Side-chain replacements in an antibody Fv against a putative quinol monooxygenase

The surface this antibody covers is mostly helical, with small nonpolar patches set among charged and polar side chains. It belongs to a putative quinol monooxygenase from Undibacterium arcticum.

The target sequence is: MNKFVLLVEFQVKPDDLTQFMDLVNANAHASVADEPGCLQFDVMQTLDDPCKVVLYEVYASENAFKEHMAMPHTQSFLAAGKPLVSGQKGLPMSRKAAPPIKHG

The starting Fv is: VH: EVQLQQSGAELVRAGSSVKMSCKASGYTSTFEMLNWVKQRPGQGLEWIGYIFLDDGMTKYNEKFKGKTTLTVDKSSSTAYMQLRSLTSEDSAVYFCARPGLGGSFFTFAYWGQGTTLTVSS VL: DISMTQGTSSLSARLGDRVTISCRASQDIHKGVNWYQQKPDGTVSLLIYYAKYLESGVPSRFSGSGSGTDYSLTISTLEQEDIATYFCQQGLGLLTTFGGGTKLEIK

Folding the sequences together gives this model.
């Protein structure tokens, strides 16, 4: 059974980066902690543009992602974060392979 | 451009059913959802529920569970709302509404024009 | 369910006045309030989201404020086109609810 994966890319306004990172990190932690169907939620910045923030989100199913969309912590992030970004795009994917994660 | 086009006004008898539509066009995303809102004359706005246009997953305001059924025709991006066992309390304007791209779920950036339902005895 | 109360159902003001419309939630909604305008022809549009942010295309004379349970919408200089009914809405819970509306008229 392939997991549902979403790659989300934000272009954050430079003056708002600290606030945006606080919001998105809080949402990432709440998503993993409070949603059984949210399996992974990584927050990343590109090395050449720290205002380009990328999320790698893994859900047990497409329905689990729809449940995530409805969660209060997700809604709060989207509402508070929207004015802090100048652009956003998402790429839904099916995860075809996932070797076991090493802890390091 | 996102547009929500609703079906025309309805005049129906009490006790019958009615089905109205909301067609979404413009920008398309994988997870489009539509909300339905009721407004009786002289009263405020009341949320009915939502439906995802891709697979018909729904959530209802408990007050409207049993009164309403939300469905979707995915191929035409058209959502439907059926009201059953009509009474005068169902006479209202019904709106469809949706969030904007990247916005939170219940921040309704786009609204249809409304469908007026009149229930006669 | 979270109820939203707009204590004033109708409000009259003169052109150019500063107008404030209030909205109270039955519990803390953490700035999760939106404001909508319904014109006399029935057209509904979003004005303000997350308590204070203006939706694109909304004139800067509109502003929102508040926290906790108490929120307000302000029109700094009332214009003829602002004749409408204004609704608050809580939108960050599992369900959404609207206030009863405040009809704004020119006197």
């Amino acid at each position: 059974m392939n997991k549902f994966v979403l790659l989300v890319e934000f272009q954050v306004k430079p003056d708002d980066l600290t606030q945006f990172m606080d919001l998105v990190n809080a949402n990432a932690h709440a998503s993993v902690a409070d949603e059984p169907g949210c399996l992974q939620f990584d927050v990343m910045q590109t090395l050449d543009d720290p205002c380009k923030v990328v999320l790698y989100e893994v859900y047990a199913s497409e329905n689990a992602f729809k449940e995530h969309m409805a969660m209060p912590h997700t809604q709060s992030f989207l509402a508070a974060g929207k004015p802090l970004v100048s652009g956003q795009k998402g790429l839904p994917m099916s995860r075809k392979a996932a070797p076991p994660i090493k802890h390091g | 451009e996102v547009q929500l086009q609703q079906s025309g006004a309805e005049l129906v008898r009490a006790g019958s059913s009615v089905k109205m539509s909301c067609k979404a066009s413009g920008y398309t995303s994988t997870f489009e959802m539509l909300n339905w809102v009721k407004q009786r004359p002289g009263q405020g706005l009341e949320w009915i529920g939502y439906i995802f246009l891709d697979d018909g997953m729904t959530k209802y305001n408990e007050k409207f569970k049993g009164k309403t059924t939300l469905t979707v025709d995915k191929s035409s991006s058209t959502a439907y709302m059926q009201l059953r066992s009509l009474t005068s309390e169902d006479s209202a304007v019904y709106f469809c509404a949706r969030p904007g791209l990247g916005g939170s779920f219940f921040t309704f950036a786009y609204w249809g024009q409304g469908t007026t339902l009149t229930v006669s005895s | 369910d979270i109820s939203m109360t707009q204590g004033t159902s109708s409000l009259s003001a003169r052109l150019g006045d500063r107008v404030t419309i209030s909205c109270r939630a039955s519990q803390d909604i953490h700035k999760g309030v939106n404001w909508y305008q319904q014109k006399p022809d029935g057209t509904v549009s979003l004005l303000i989201y997350y308590a204070k942010y203006l939706e694109s295309g909304v004139p800067s004379r509109f502003s929102g404020s508040g926290s906790g349970t108490d929120y307000s919408l302000t029109i700094s200089t009332l214009e003829q086109e602002d004749i409408a009914t204004y609704f608050c809405q809580q939108g960050l819970g599992l369900l959404t609810t609207f206030g009863g509306g405040t009809k704004l008229e020119i006197k």

Every structure here is computed, and every effect on binding is a prediction drawn from the modelled interface, with nothing measured. Numbering runs sequentially along each chain. Antibody residues are marked heavy or light, and unmarked residues belong to the target.

At the start, heavy CDR-H1 and CDR-H2 gather around K66 and M69, heavy CDR-H3 lies across M69, A70, Q75 and A79, and the light chain covers the stretch from P72 to P83. Each mutant is compared with the parent sequence, meaning the best design up to that point.

Carrying heavy S104G, the Fv is probably a far weaker binder than the parent sequence. The serine in CDR-H3 rests against Q75 and A79, while the glycine mutant cannot be placed reliably on the target. Glycine removes the side chain and frees the backbone, so the cost could come from lost contact, a looser loop, or both.

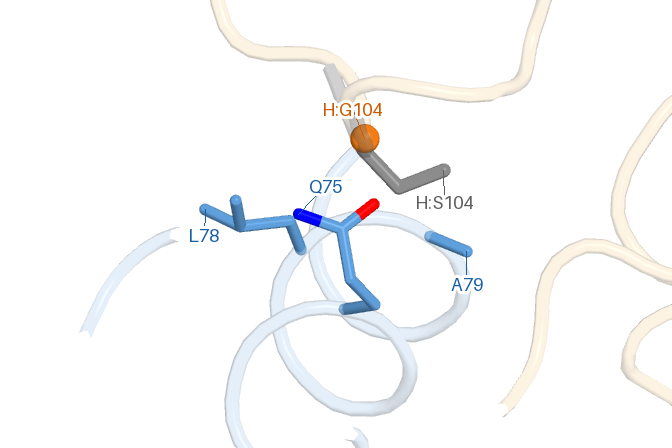
Heavy S104G is shown near Q75, L78 and A79, with the old side chain gray, the new one orange and target residues blue. The close-ups each come from a single predicted structure, whose polar contacts are dashed; the text follows the consensus of the predictions, so the two can differ.

The heavy D54H + light L92Y mutant shows sharply reduced binding in the prediction. In the parent sequence, heavy D54 in CDR-H2 forms a salt bridge with K66, and light L92 in CDR-L3 sits against Q75 and S76. Histidine gives up the negative charge, and tyrosine needs more room than leucine. No dependable pose emerges, and either replacement could be responsible.

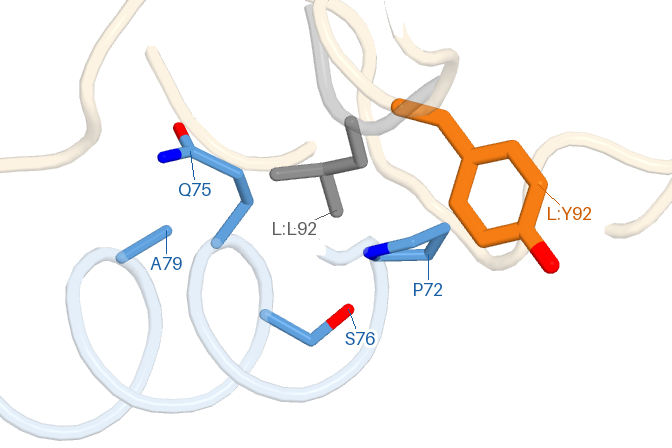
Light L92Y is shown with P72, Q75, S76 and A79.

Built from the parent sequence, heavy G100D + heavy F105L is predicted to be the stronger binder. Both positions are in CDR-H3. The glycine has no lasting target contact, whereas the aspartate forms a salt bridge with K82. The leucine keeps the phenylalanine's contacts with M69 and A70, and meets Q75 through a backbone hydrogen bond instead of packing. Heavy F31 also reaches P92. The new charge pair is an appealing explanation, but the two replacements cannot be credited separately. Both go into the parent sequence.

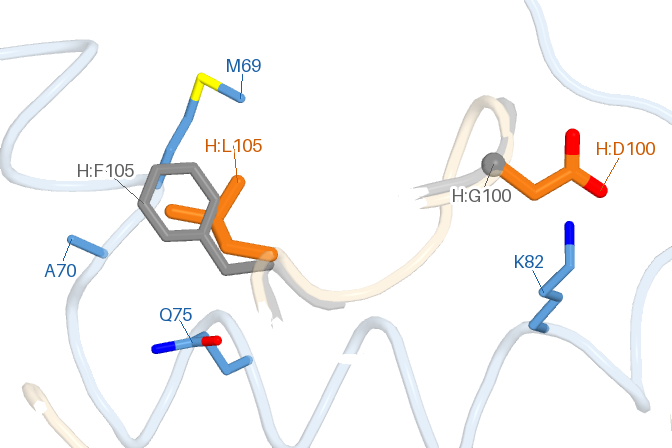
Heavy G100D and heavy F105L are shown with M69, A70, Q75 and K82.

Following heavy F31H + light Y53F, the Fv is expected to bind less tightly. Heavy F31 in CDR-H1 lies against F4, E62, F65, K66 and P92. Histidine keeps all but P92 and adds a hydrogen bond to E62, while light position 53 in CDR-L2 touches P83 with either ring. My guess is that a polar ring suits the patch around F4 and F65 less well, even with the extra bond, though losing the tyrosine hydroxyl may also matter. The parent sequence stays.

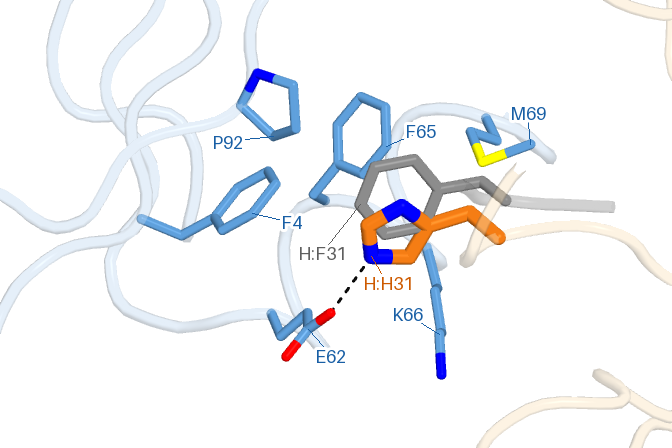
Heavy F31H is shown with F4, E62, F65, K66, M69 and P92.

According to the prediction, heavy D54L makes the Fv much worse at holding the target. The aspartate pairs with K66 but also sits near the like charge of E62. Leucine would remove both the repulsion and the salt bridge, and the mutant has no trustworthy pose. Since this replacement comes alone, I infer that the aspartate is worth keeping despite its acidic neighbor, which also fits the earlier histidine mutant.

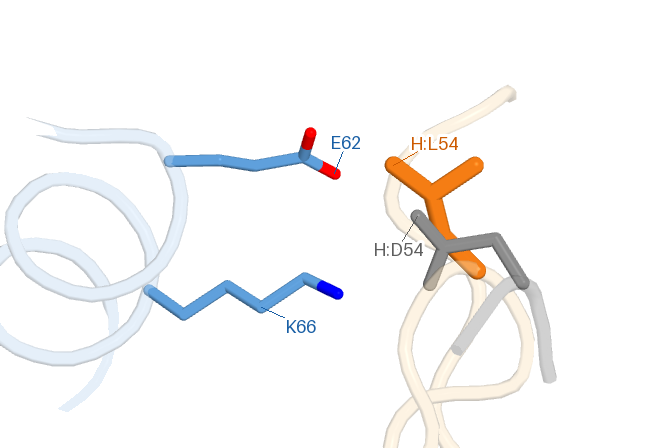
Heavy D54L is laid onto the earlier design's pose, beside E62 and K66.

If I had to sum up the forecast for heavy F52E + light Y53F, it would be "much worse". Heavy F52 in CDR-H2 presses on K66 and M69, and light Y53 on P83, but the mutant's placement is too uncertain to assign contacts. Glutamate may look attractive near a lysine, yet it removes a nonpolar face and adds a third acid beside heavy D54 and heavy D55. It is the likelier culprit, since the other mutant with light Y53F keeps its pose, but it is not tested alone.

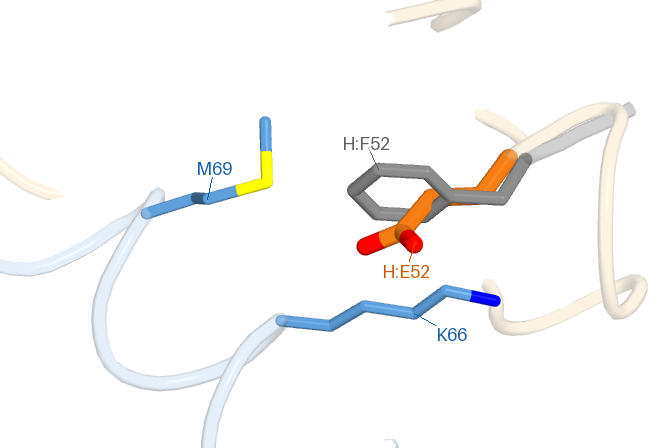
Heavy F52E is laid onto the earlier design's pose, beside K66 and M69.

With light Y50F, the Fv probably binds far more weakly than the parent sequence. The CDR-L2 tyrosine lies on A79 and A80. In the mutant the pose moves, the phenylalanine ends up on M69, A70 and Q75, and heavy L105 loses M69. Only a hydroxyl has gone, and it has no evident hydrogen bond to the target, so the contacts do not explain why it matters so much.

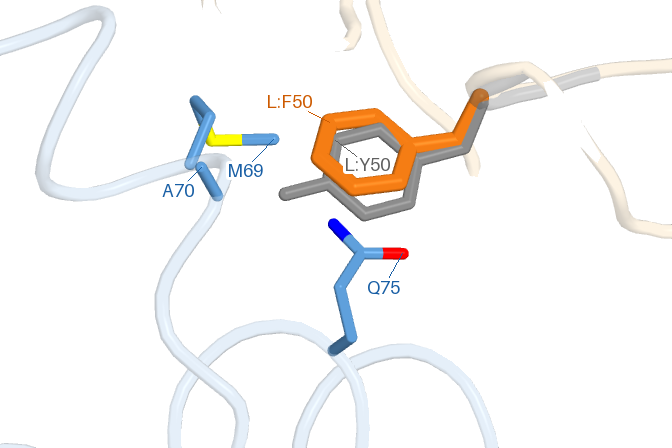
Light Y50F is shown with M69, A70 and Q75, with the old binder laid onto the new pose.

The heavy G102F + heavy L105I mutant shows improved predicted binding. Heavy G102 only grazes L78 and Q88, while phenylalanine extends CDR-H3 onto the strand residues Q88, K89 and G90. Isoleucine keeps M69 and A70 and packs against Q75, replacing the leucine's backbone hydrogen bond. Light E55 also picks up a salt bridge with K82. Covering more surface with the ring plausibly helps, though the isoleucine may share the credit. Both replacements are carried forward.

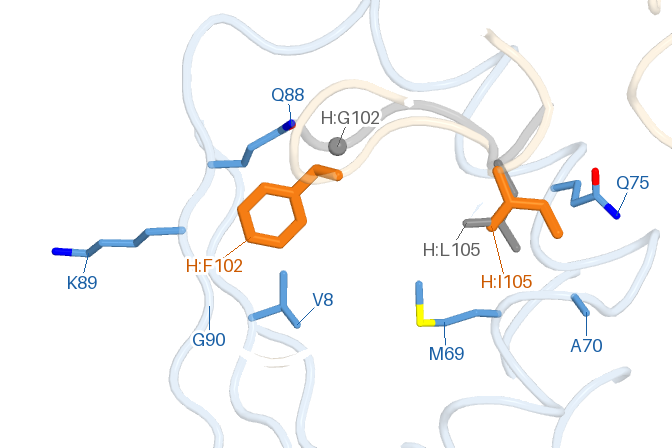
Heavy G102F and heavy L105I are shown with V8, M69, A70, Q75, Q88, K89 and G90.

Made from this new parent sequence, heavy L53P + heavy S104G comes out as much the weaker binder in the model. Heavy position 53 in CDR-H2 makes no persistent contact as either residue, and heavy position 104 loses its faint touch on Q75, L78 and A79. The pose changes: heavy F52 leaves M69, and heavy F102 trades K89 and G90 for F10, L78 and G81. Both replacements alter backbone freedom, so changed loop shapes are a reasonable suspicion.

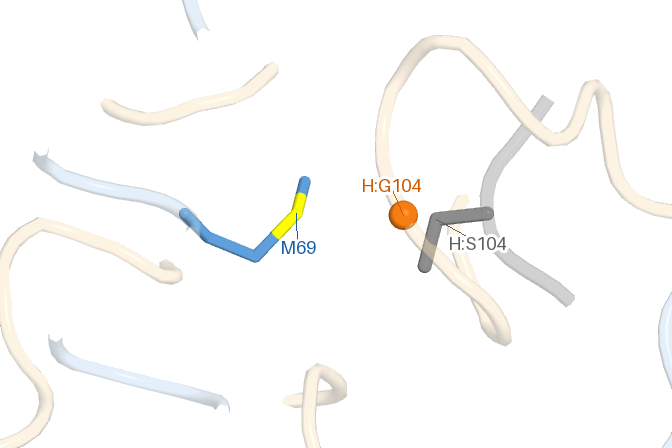
Heavy S104G is shown with M69, with the old binder laid onto the new pose.

After heavy G103A, the Fv is expected to bind the target more tightly. Glycine and alanine both just brush L78, so direct contact explains little. Next door, however, heavy S104 gains a hydrogen bond to Q75, while the salt bridge between light E55 and K82 disappears. Alanine restricts the backbone and may steady CDR-H3 in a shape that presents the serine well. It joins the parent sequence.

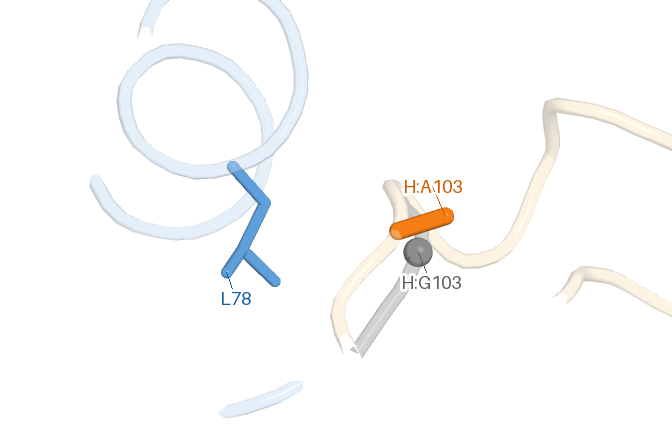
Heavy G103A is shown beside L78.

The prediction has light G91T making the Fv far worse at holding the target. This CDR-L3 position hardly reaches Q75 before or after, and the losses appear further along the loop. Light L92 comes off Q75 and S76, and light G93 loses its backbone hydrogen bond to Q75. A branched threonine probably cannot fit the space or backbone shape that glycine allows.

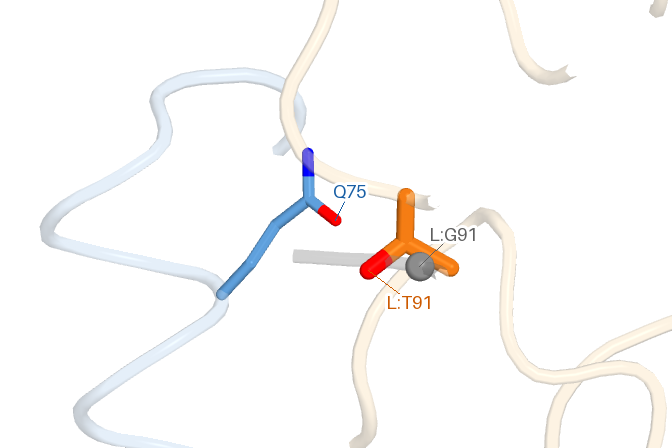
Light G91T is shown beside Q75.

My summary of the prediction for heavy F31H + light Y53I is "far worse". The pose shifts, taking heavy position 31 from F4, E62, F65, K66 and M69 over to Q88. Light position 53 leaves P83 and only skims Q75, and heavy S104 loses its hydrogen bond. The earlier histidine mutant keeps a ring at light position 53 and stays in place, which hints that a flat face against P83 helps, although the parent sequences differ.

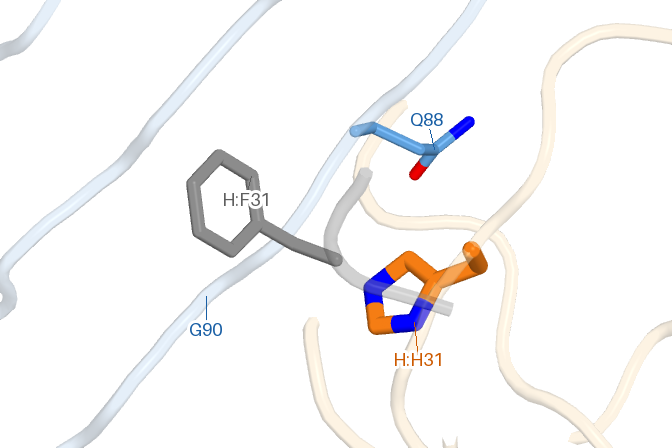
Heavy F31H is shown with Q88 and G90, with the old binder laid onto the new pose.

Carrying heavy F31V + light L92Q, the Fv is likely a weaker binder than the parent sequence. Valine retains F65 and K66 but no longer reaches F4, E62 or M69. Glutamine makes only glancing contact with P72, Q75 and S76, where leucine fits against Q75, S76 and A79. Light L94 also loses P72, though heavy F102 gains V8. Packing thins at both replaced positions, and either could account for the drop.

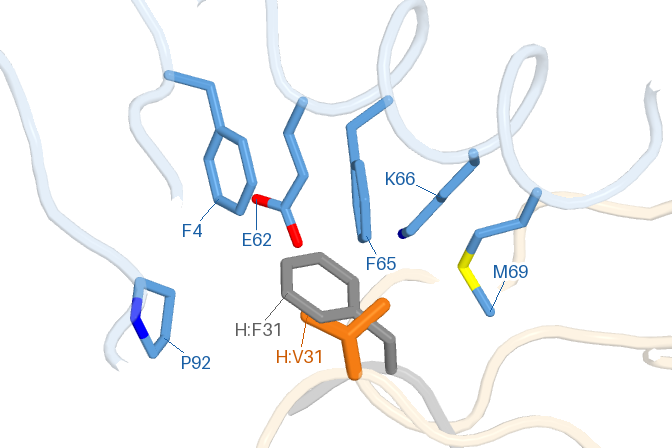
Heavy F31V is shown with F4, E62, F65, K66, M69 and P92.

The heavy S104G + light G32A mutant shows greatly reduced binding in the model. The serine's hydrogen bond and packing with Q75 give way to a bare touch on Q75 and L78. Light position 32 in CDR-L1 has no stable contact either way, yet light L92 and light L94 lose contacts along the helix. The alanine may contribute, but every mutant containing heavy S104G fares badly, including the one that has it alone.

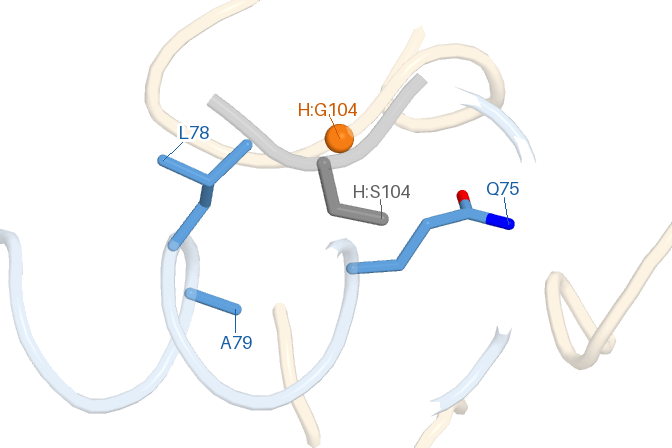
Heavy S104G is shown with Q75, L78 and A79.

Derived from the same parent sequence, heavy L34M + heavy F52Y is predicted to be the weaker binder. Heavy position 34 stays clear of the target with either side chain. Tyrosine at heavy position 52 keeps K66 but loses M69, as does heavy F31, while heavy F102 loses K89 and light L92 loses S76. The added hydroxyl may be awkward near the methionine, or heavy M34 may reshape the loops from underneath. Neither replacement is kept.

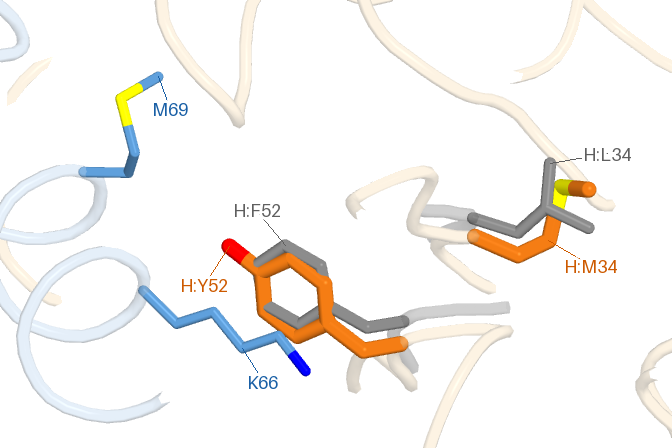
Heavy L34M and heavy F52Y are shown with K66 and M69.

The best design overall carries heavy G100D + G102F + G103A + F105I, all in CDR-H3. It is predicted to bind far better than the start, with a confidently modelled interface.

Its sequence is: VH: EVQLQQSGAELVRAGSSVKMSCKASGYTSTFEMLNWVKQRPGQGLEWIGYIFLDDGMTKYNEKFKGKTTLTVDKSSSTAYMQLRSLTSEDSAVYFCARPDLFASIFTFAYWGQGTTLTVSS VL: DISMTQGTSSLSARLGDRVTISCRASQDIHKGVNWYQQKPDGTVSLLIYYAKYLESGVPSRFSGSGSGTDYSLTISTLEQEDIATYFCQQGLGLLTTFGGGTKLEIK

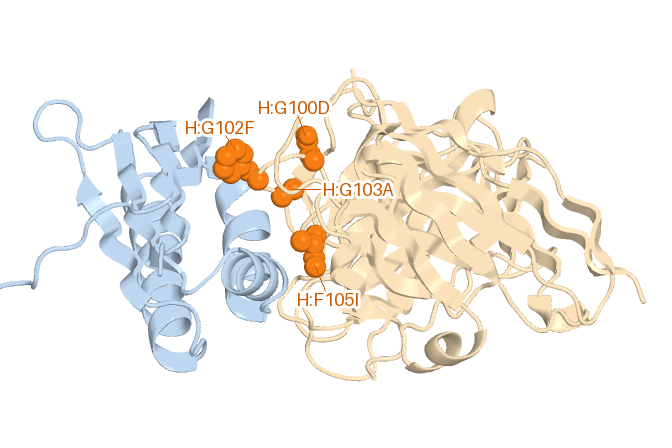
The final complex is shown with the target pale blue, the binder pale orange and the side chains that differ from the start as orange spheres.

For this target, the predictions favor nonpolar cover around F4, F65 and M69, supplied by phenylalanines at heavy 31 and 52 and an aliphatic side chain at heavy 105. They favor acids facing the lysines, with heavy D54 and heavy D55 at K66 and heavy D100 at K82, and a ring at heavy 102 reaching Q88 and K89. The support for heavy 31, 52, 100, 102 and 105 comes only from paired replacements.

Around Q75, the preferred arrangement is heavy S104 as a hydrogen bond partner, alanine beside it at heavy 103, and a CDR-L3 that keeps light G91, light L92 and the backbone bond from light G93. Further along, keep light Y50 on A79 and A80, and probably a ring at light 53 on P83. The predictions argue against glycine at heavy 104, losing the acid at heavy 54, threonine at light 91, dropping the hydroxyl at light 50 and, more tentatively, making the packing side chains more polar.